User: The target is the mini-circle protein from Actinomycetes.

Target sequence: MDRATKQSGQAEPAEDADERDVVLGWLAFHRDALARNCAGLSPDQLVLESAPPSDLTLLGLVRHLTEMERWYLTASLSGRDLPDLYCTPEDDAADIVGLDASMVDDSFDHWYAEIASVDALLAELTLDDPTASGGSTVRWCVLKVVEEYARHNGHADLIRERIDGAVGE

Starting nanobody: QVQLVESGGGLVQAGGSLRLSCAASGFTLYYYNAAWFRRAPGKEREFVAAIGRSSSSTFYTDSVKGRFTISRDHAKNTVSLQMNSLRPEDTAVYYCATREPFSRYRYWGQGTRVTVSA

Predicted complex (target, then binder):
């Protein structure tokens, strides 16, 4: 794919927006940044361990951020006792390790489904609300996930560059 | 500020039961996998049991399966280990530990001693 089609993507939140729009805007920005880092790559490239000795891959980061959305947001905001997705107490690296190209379609489907679930929950809540699970605020949980995305988009940038030389956010 | 505190240890006869509890303060256990480990005198720490963020997701070392049950209580911010049919070889200091996914166990308690006499 043409590197030009990986341009800026989702805009940053407006500098003068209220807190909710700023916080959710950064979440949206980073979701898009991860999607852009994956764009135009083959399934084999998405599971490539391009930065040894790390076993991180772009697909592993998608699956990892799906877990972060699921547990910090979907489960926490709804109070639901969700079934395991990838990680279990027996295999807590199942999101990242042992991936192959056949897992790509399902992993993206789960990611998009989790994003949709999170967005539906956030539409009914304010940042000051306590989570249904208790012990945290919606603000804390959203910012925790923004932090996870920001850190891992740094990883994704380097992994992508080693695959095909593409640079970006 | 972040702290895990174990309780419920003690001296018990073989065949008896104890219930260990691990209380978290300074953070919410809900987001973490939790586990119990143990260390017998002169031995390395070994895994005993773990519970995931899904309450039905549990895992046990073979020597305790069927005898020990791990559970969690979100309202109390605790993880518990019900230990039944105790044997002298279960004698150890028991530690509660937690981790995020992909991380080593990051937070540890100070341990609670369990002694099982013949």
């Amino acid at each position: 794919m043409d590197r030009a089609t990986k341009q800026s993507g989702q805009a940053e939140p407006a500098e003068d927006a209220d807190e909710r729009d700023v916080v959710l805007g950064w979440l949206a920005f980073h979701r898009d940044a991860l999607a852009r880092n994956c764009a135009g790559l083959s399934p084999d490239q998405l599971v490539l361990e391009s930065a040894p000795p790390s076993d991180l891959t772009l697909l592993g980061l998608v699956r990892h951020l799906t877990e972060m959305e699921r547990w910090y947001l979907t489960a926490s905001l709804s109070g639901r006792d969700l079934p395991d997705l990838y990680c279990t107490p027996e295999d807590d690296a199942a999101d990242i390790v042992g991936l192959d190209a056949s897992m790509v379609d399902d992993s993206f489907d789960h990611w998009y489904a989790e994003i949709a679930s999170v967005d539906a929950l956030l539409a009914e809540l304010t940042l000051d609300d306590p989570t249904a699970s208790g012990g945290s605020t919606v603000r804390w949980c959203v910012l925790k996930v923004v932090e996870e995305y920001a850190r891992h988009n740094g990883h994704a940038d380097l992994i992508r560059e080693r695959i095909d030389g593409a640079v970006g956010e | 500020q972040v702290q895990l505190v174990e309780s419920g240890g003690g001296l018990v006869q073989a065949g008896g039961s104890l219930r260990l509890s691990c209380a978290a303060s300074g953070f919410t256990l809900y987001y973490y996998n939790a586990a119990w480990f143990r260390r017998a005198p002169g031995k390395e720490r070994e895994f005993v049991a773990a519970i995931g963020r899904s309450s039905s997701s549990t895992f046990y070392t073979d020597s305790v399966k069927g005898r020990f049950t791990i559970s969690r209580d979100h309202a109390k911010n605790t993880v518990s280990l019900q230990m039944n049919s105790l044997r002298p070889e279960d004698t150890a200091v028991y530690y509660c530990a937690t981790r995020e996914p992909f991380s080593r166990y990051r937070y540890w308690g100070q341990g609670t001693r369990v002694t099982v006499s013949a």

Model: All structures and outcomes here come from prediction, with computed interface scores standing in for measured affinities.

User: The first trial makes the swaps S54L and F102I in the binder. What happens?

Model: Computed binding goes down sharply, so the starting design remains the reference. In that design, S54 in CDR2 hydrogen-bonds to the backbone of target L82, and F102 in CDR3 rests against target H64, A93, D95 and I96. The variant has no reliable modelled placement, so its contacts are unknown, and neither swap can be blamed alone.

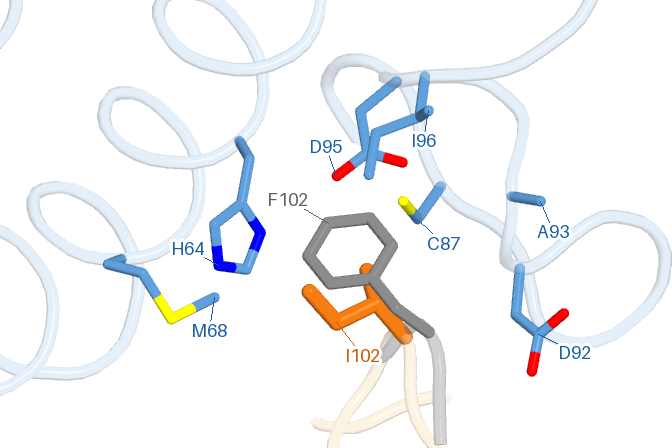
F102I near target H64, A93, D95 and I96, with the variant laid onto the reference pose, the old side chain gray, the new one orange and target residues blue. In every panel, a dashed line is a polar contact in that particular model; the text counts only contacts that most of the models share.

User: What about R53L with S54D?

Model: This is a far poorer predicted binder. In the reference, binder R53 lies against target W71, next to the hydrogen bond made by binder S54. The new contacts cannot be modelled with confidence. The pair removes a positive charge and adds a negative one near target E67, D81 and D84, which may suit that acidic surface badly.

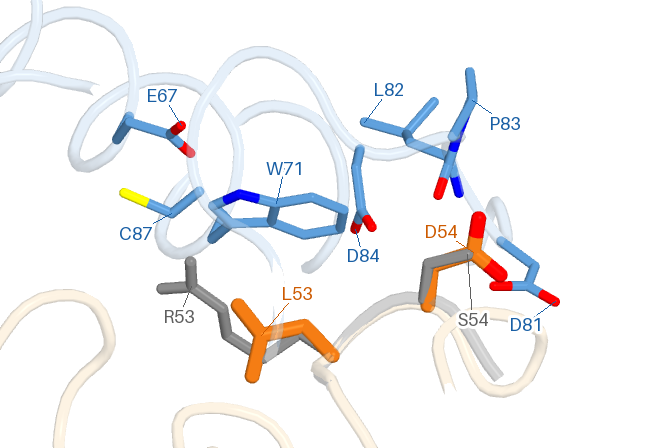
R53L and S54D laid onto the reference pose, near target E67, W71, D81, L82 and D84.

User: And S57H alone?

Model: It is far inferior by the score. Binder S57, in CDR2, hydrogen-bonds to target D84 and sits against target P89, both loop residues. With histidine, the prediction settles on no dependable arrangement. A ring may simply be too bulky where serine's short hydroxyl side chain fits.

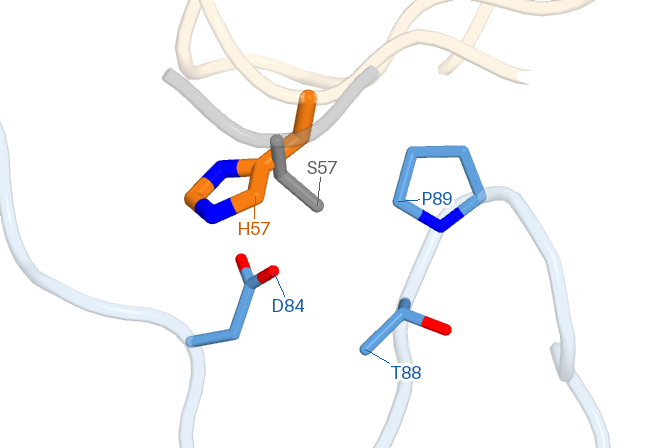
S57H beside target D84, T88 and P89.

User: How do Y31N and S55G fare together?

Model: Computed binding goes down a long way. Binder Y31, in CDR1, nestles among target Y72, S76, W140 and C141 and hydrogen-bonds to S76 and S136, while binder S55 bonds to target D81. The variant's placement is uncertain. Asparagine gives up the aromatic surface and glycine the serine hydroxyl, and either loss could matter.

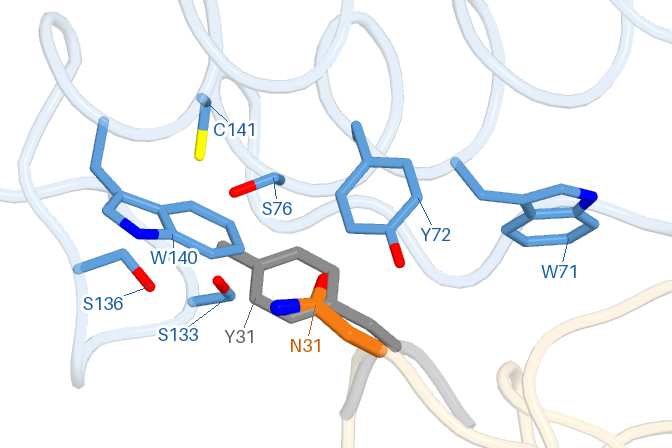
Y31N overlaid on the reference pose, among target Y72, S76, S136, W140 and C141.

User: What does S55N with P101D do?

Model: It makes a much poorer predicted binder. In the reference, binder S55 bonds to target D81, and P101 in CDR3 only grazes target M68, C87 and D92. No trustworthy complex emerges for the variant. Aspartate could loosen the loop or repel target D92, but its effect cannot be separated from that of S55N.

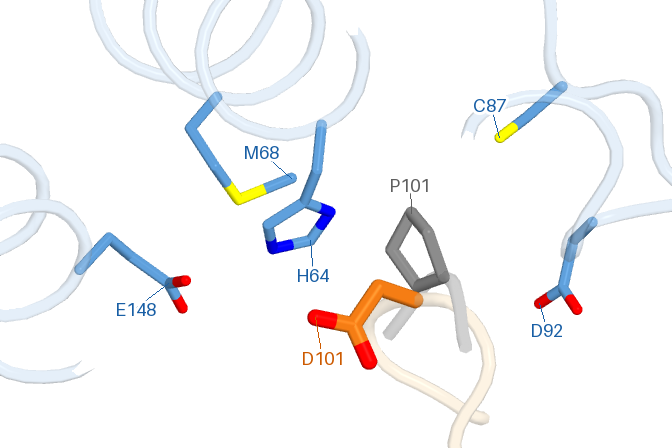
P101D near target M68, C87, D92 and E148.

User: Next is Y31F with F102M.

Model: Computed binding goes up, and this variant becomes the reference. Binder F31 loses the tyrosine's hydrogen bonds but still lies against target Y72, S76, S136, W140 and C141, suggesting that this largely aromatic patch mainly needs the ring. Binder M102 keeps target H64 and I96, gives up A93 and D95, and bonds through its backbone to D92. Binder F59 also gains contact with target P89. Either swap, or both, could account for the gain.

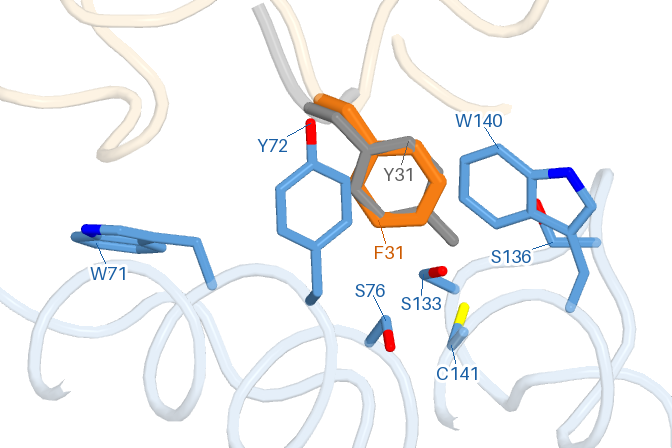
Y31F among target Y72, S76, S136, W140 and C141.

User: On that reference, what does S54K do?

Model: The result is far inferior by the score. Binder S54 bonds to the backbone of target L82 and touches P83, whereas the lysine variant cannot be placed reliably. Its charged tip may be poorly accommodated near target W71 and R80, though no modelled contact confirms this.

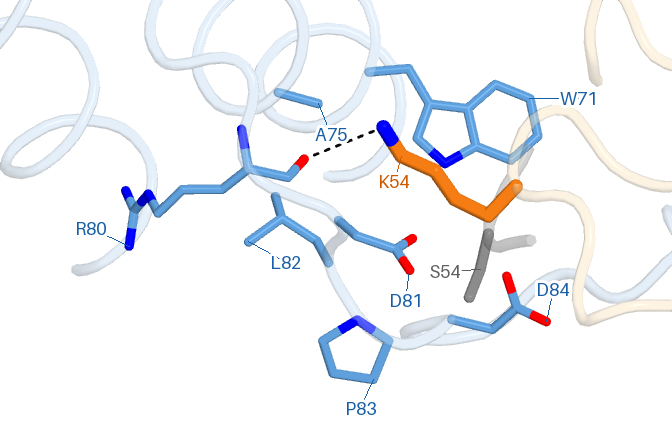
S54K near target W71, R80, L82 and P83.

User: How does Y30L compare?

Model: Computed binding is about unchanged, and the reference stays. Binder Y30, in CDR1, contacts target A75, S76 and S133 and hydrogen-bonds to the A75 backbone; leucine keeps only S76. Elsewhere, binder T28, F31 and M102 pick up target S136, W71 and A93 respectively, while binder F59 loses target P89 and binder M102 loses target H64. These shifts may roughly cancel.

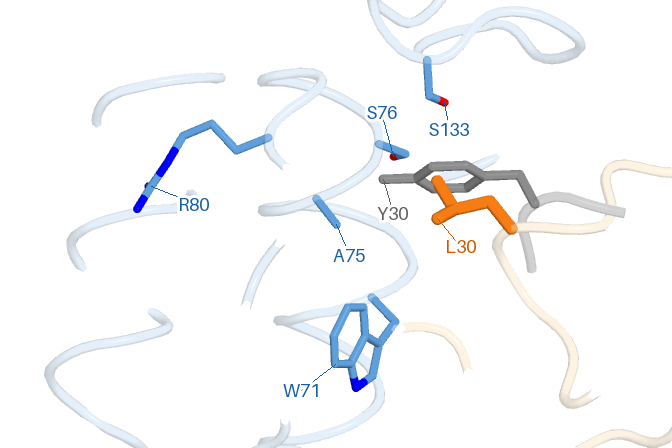
Y30L beside target A75, S76 and S133.

User: And Y30F at the same position?

Model: That gives a better predicted binder, which becomes the reference. Binder F30 retains the contacts with target A75, S76 and S133 without the hydrogen bond to A75. The ring seems to be the useful part, and the hydroxyl's bond may not repay the cost of taking it out of water.

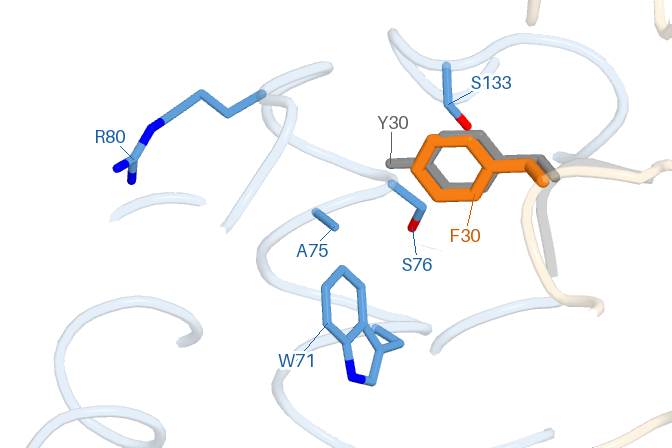
Y30F beside target A75, S76 and S133.

User: What follows from F30V?

Model: Computed binding goes down steeply. Binder V30 touches target W71 and S76 but loses the ring's contacts with A75 and S133. Leucine loses those too at little cost relative to tyrosine, so the contacts are an incomplete explanation. Valine's shorter reach, or its branching close to the backbone, may make the difference.

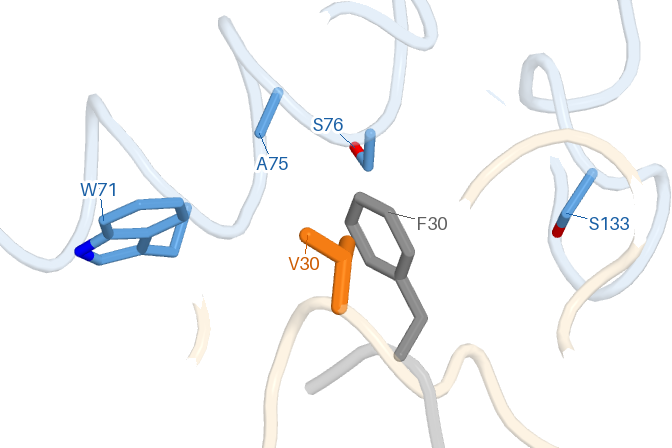
F30V near target W71, A75, S76 and S133.

User: What about N33Y with S57R?

Model: By the score, the pair is far inferior. In the reference, N33 in CDR1 hydrogen-bonds to target D92, and binder S57 engages target D84 and P89. Both replacements are much larger, so crowding is plausible, but the modelled complex is too uncertain to show it.

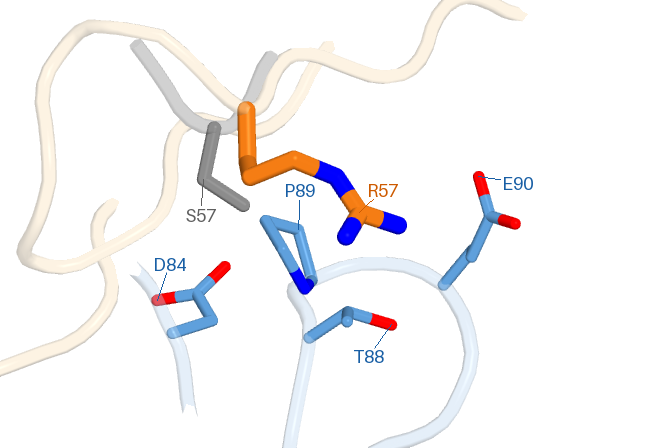
S57R near target D84, T88, P89 and E90.

User: How does R53Y do?

Model: It is a poorer predicted binder. Tyrosine lies against target W71 just as arginine does, but binder M102 loses its backbone hydrogen bond to target D92. Removing a positive charge near target E67 and D92 may also contribute.

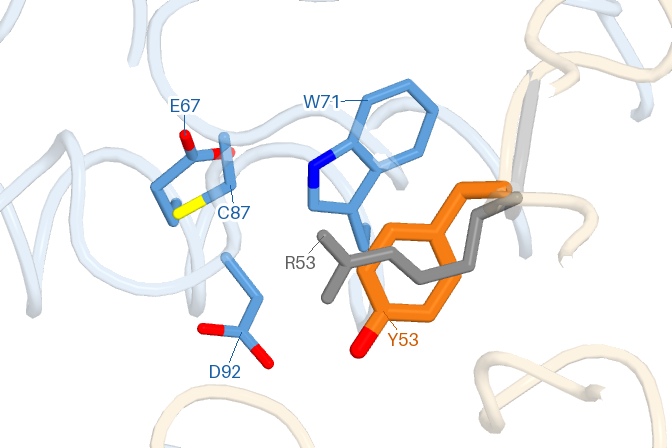
R53Y among target E67, W71, C87 and D92.

User: The next trial pairs N33T with S54Y.

Model: Computed binding goes up greatly, and both swaps enter the reference. Where binder S54 reaches only target L82 and P83, Y54 fits against E67, R70, W71 and A75 on a helix, as well as L82. It hydrogen-bonds to target E67, R70 and the L85 backbone, and its own backbone bonds to that of L82. Binder T33 loses the asparagine's bond to target D92 and only brushes the surface.

Binder F30 and F31 gain backbone bonds to target W71 and Y72 respectively, while binder S55 loses its bonds to target D81 and binder M102 its bond to target D92. A ring with a polar tip plausibly suits this mixed site between helix and loop, although no variant isolates S54Y from N33T.

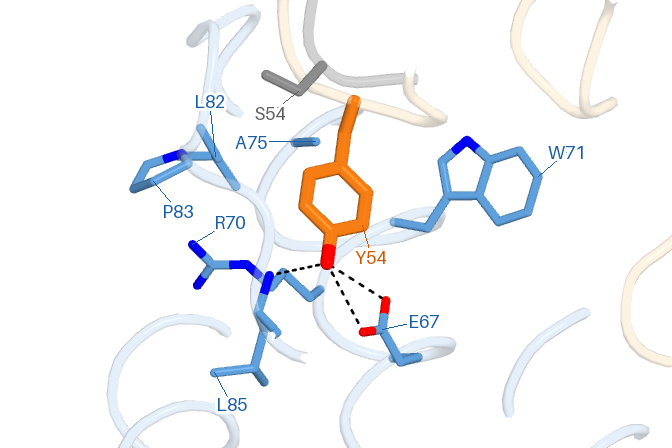
S54Y among target E67, R70, W71, A75, L82 and L85.

User: What do S57Q and T58I do from there?

Model: They yield a much poorer predicted binder, with no dependable placement. In the reference, binder S57 still bonds to target D84, while binder T58 hardly reaches target P89. Glutamine may be too long to reproduce serine's bond, though isoleucine could also disturb CDR2.

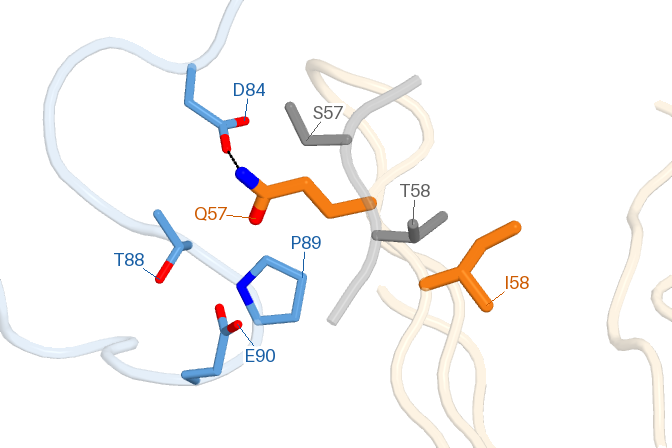
S57Q and T58I beside target D84, T88, P89 and E90.

User: What if R53Y is made on this reference?

Model: It is far inferior by the score, a larger drop than before. Binder R53 now forms salt bridges with target E67 and D92, bonds to the D92 backbone and lies against W71 and C87. Tyrosine keeps only W71. Binder F30, F31 and A50 also lose contacts with target W71, Y72 and P89 respectively. The swap probably costs more here because arginine is doing more.

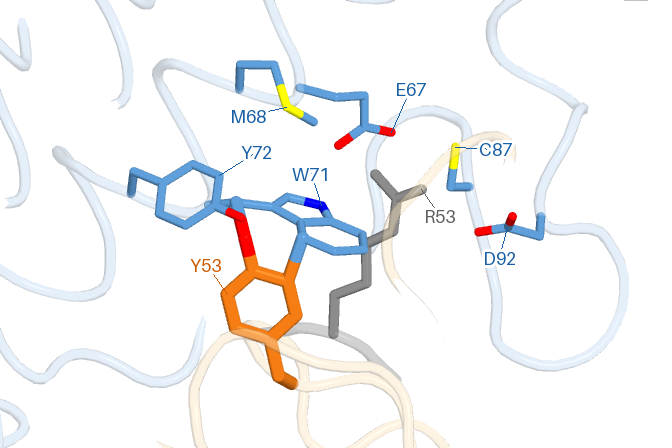
R53Y near target E67, W71, Y72, C87 and D92.

User: And S57D?

Model: Computed binding goes down heavily. Binder S57 offers a hydroxyl to target D84, whereas aspartate would bring a negative charge up to that carboxylate. Repulsion is a reasonable inference, though the variant's contacts cannot be established.

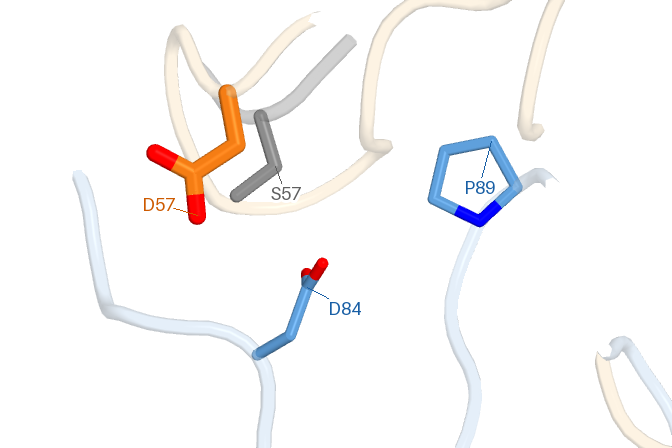
S57D beside target D84 and P89.

User: How about Y54A with S57M?

Model: This variant is a far poorer predicted binder, and its position on the target is unresolved. Alanine lacks the ring and hydroxyl that binder Y54 presents to the helix around target R70, and methionine cannot replace the hydroxyl that binder S57 offers target D84. The share owed to each swap is unknown.

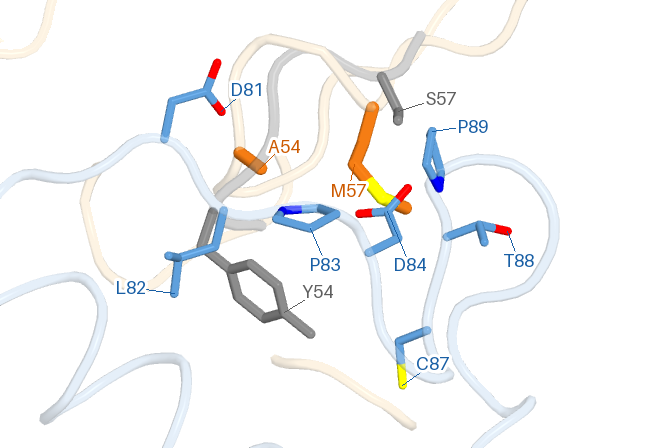
Y54A and S57M superposed on the reference pose, near target L82, P83, D84 and P89.

User: What happens with F30D and S55T?

Model: The pair is much inferior by the score. Binder D30 hydrogen-bonds to target S133 but gives up the ring's packing against W71, A75, S76 and S133. Binder S55 bonds to target D84 in the reference, whereas T55 only skims that loop. Binder F31 and R53 also lose hydrogen bonds, and binder A50 parts from target P89. Both swaps remove contacts, so both may contribute.

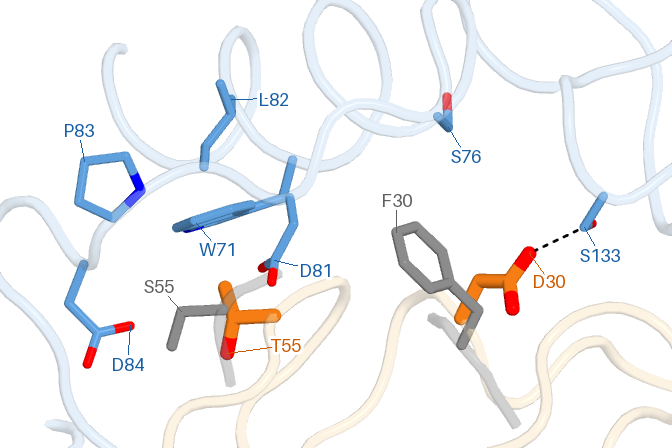
F30D and S55T near target W71, S76, D81, D84 and S133.

User: Which design is best overall?

Model: The reference carrying Y30F, Y31F, N33T, S54Y and F102M. It is a far better predicted binder than the start, and its interface is modelled with confidence.

Its sequence: QVQLVESGGGLVQAGGSLRLSCAASGFTLFFYTAAWFRRAPGKEREFVAAIGRYSSSTFYTDSVKGRFTISRDHAKNTVSLQMNSLRPEDTAVYYCATREPMSRYRYWGQGTRVTVSA

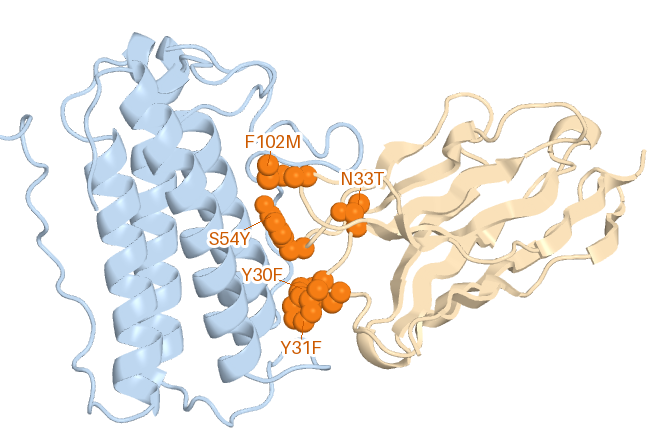
The whole final complex, with the target pale blue, the binder pale orange and the side chains that differ from the start as orange spheres.

User: What does this target want from a binder?

Model: The predictions favor aromatic rings against the target's helical surface. Phenylalanine suits binder positions 30 and 31, covering target W71, Y72, A75, S76 and W140. At binder position 54, tyrosine, introduced alongside T33, both packs and hydrogen-bonds to target E67 and R70.

For the acidic residues, they favor binder R53 bridging target E67 and D92, and a small hydroxyl side chain, binder S57, facing target D84. In the best model, binder S55, S56 and R99 add polar contacts to target D84, D81 and D92, while binder P101 and M102 lie against target M68 and I96, though their separate contributions are untested.

The predictions argue against valine at binder position 30, lysine at 54, giving up arginine at 53, and any larger or acidic side chain at 57. Aspartate at 30, 54 or 101 also looks unfavorable, though that evidence comes only from paired swaps.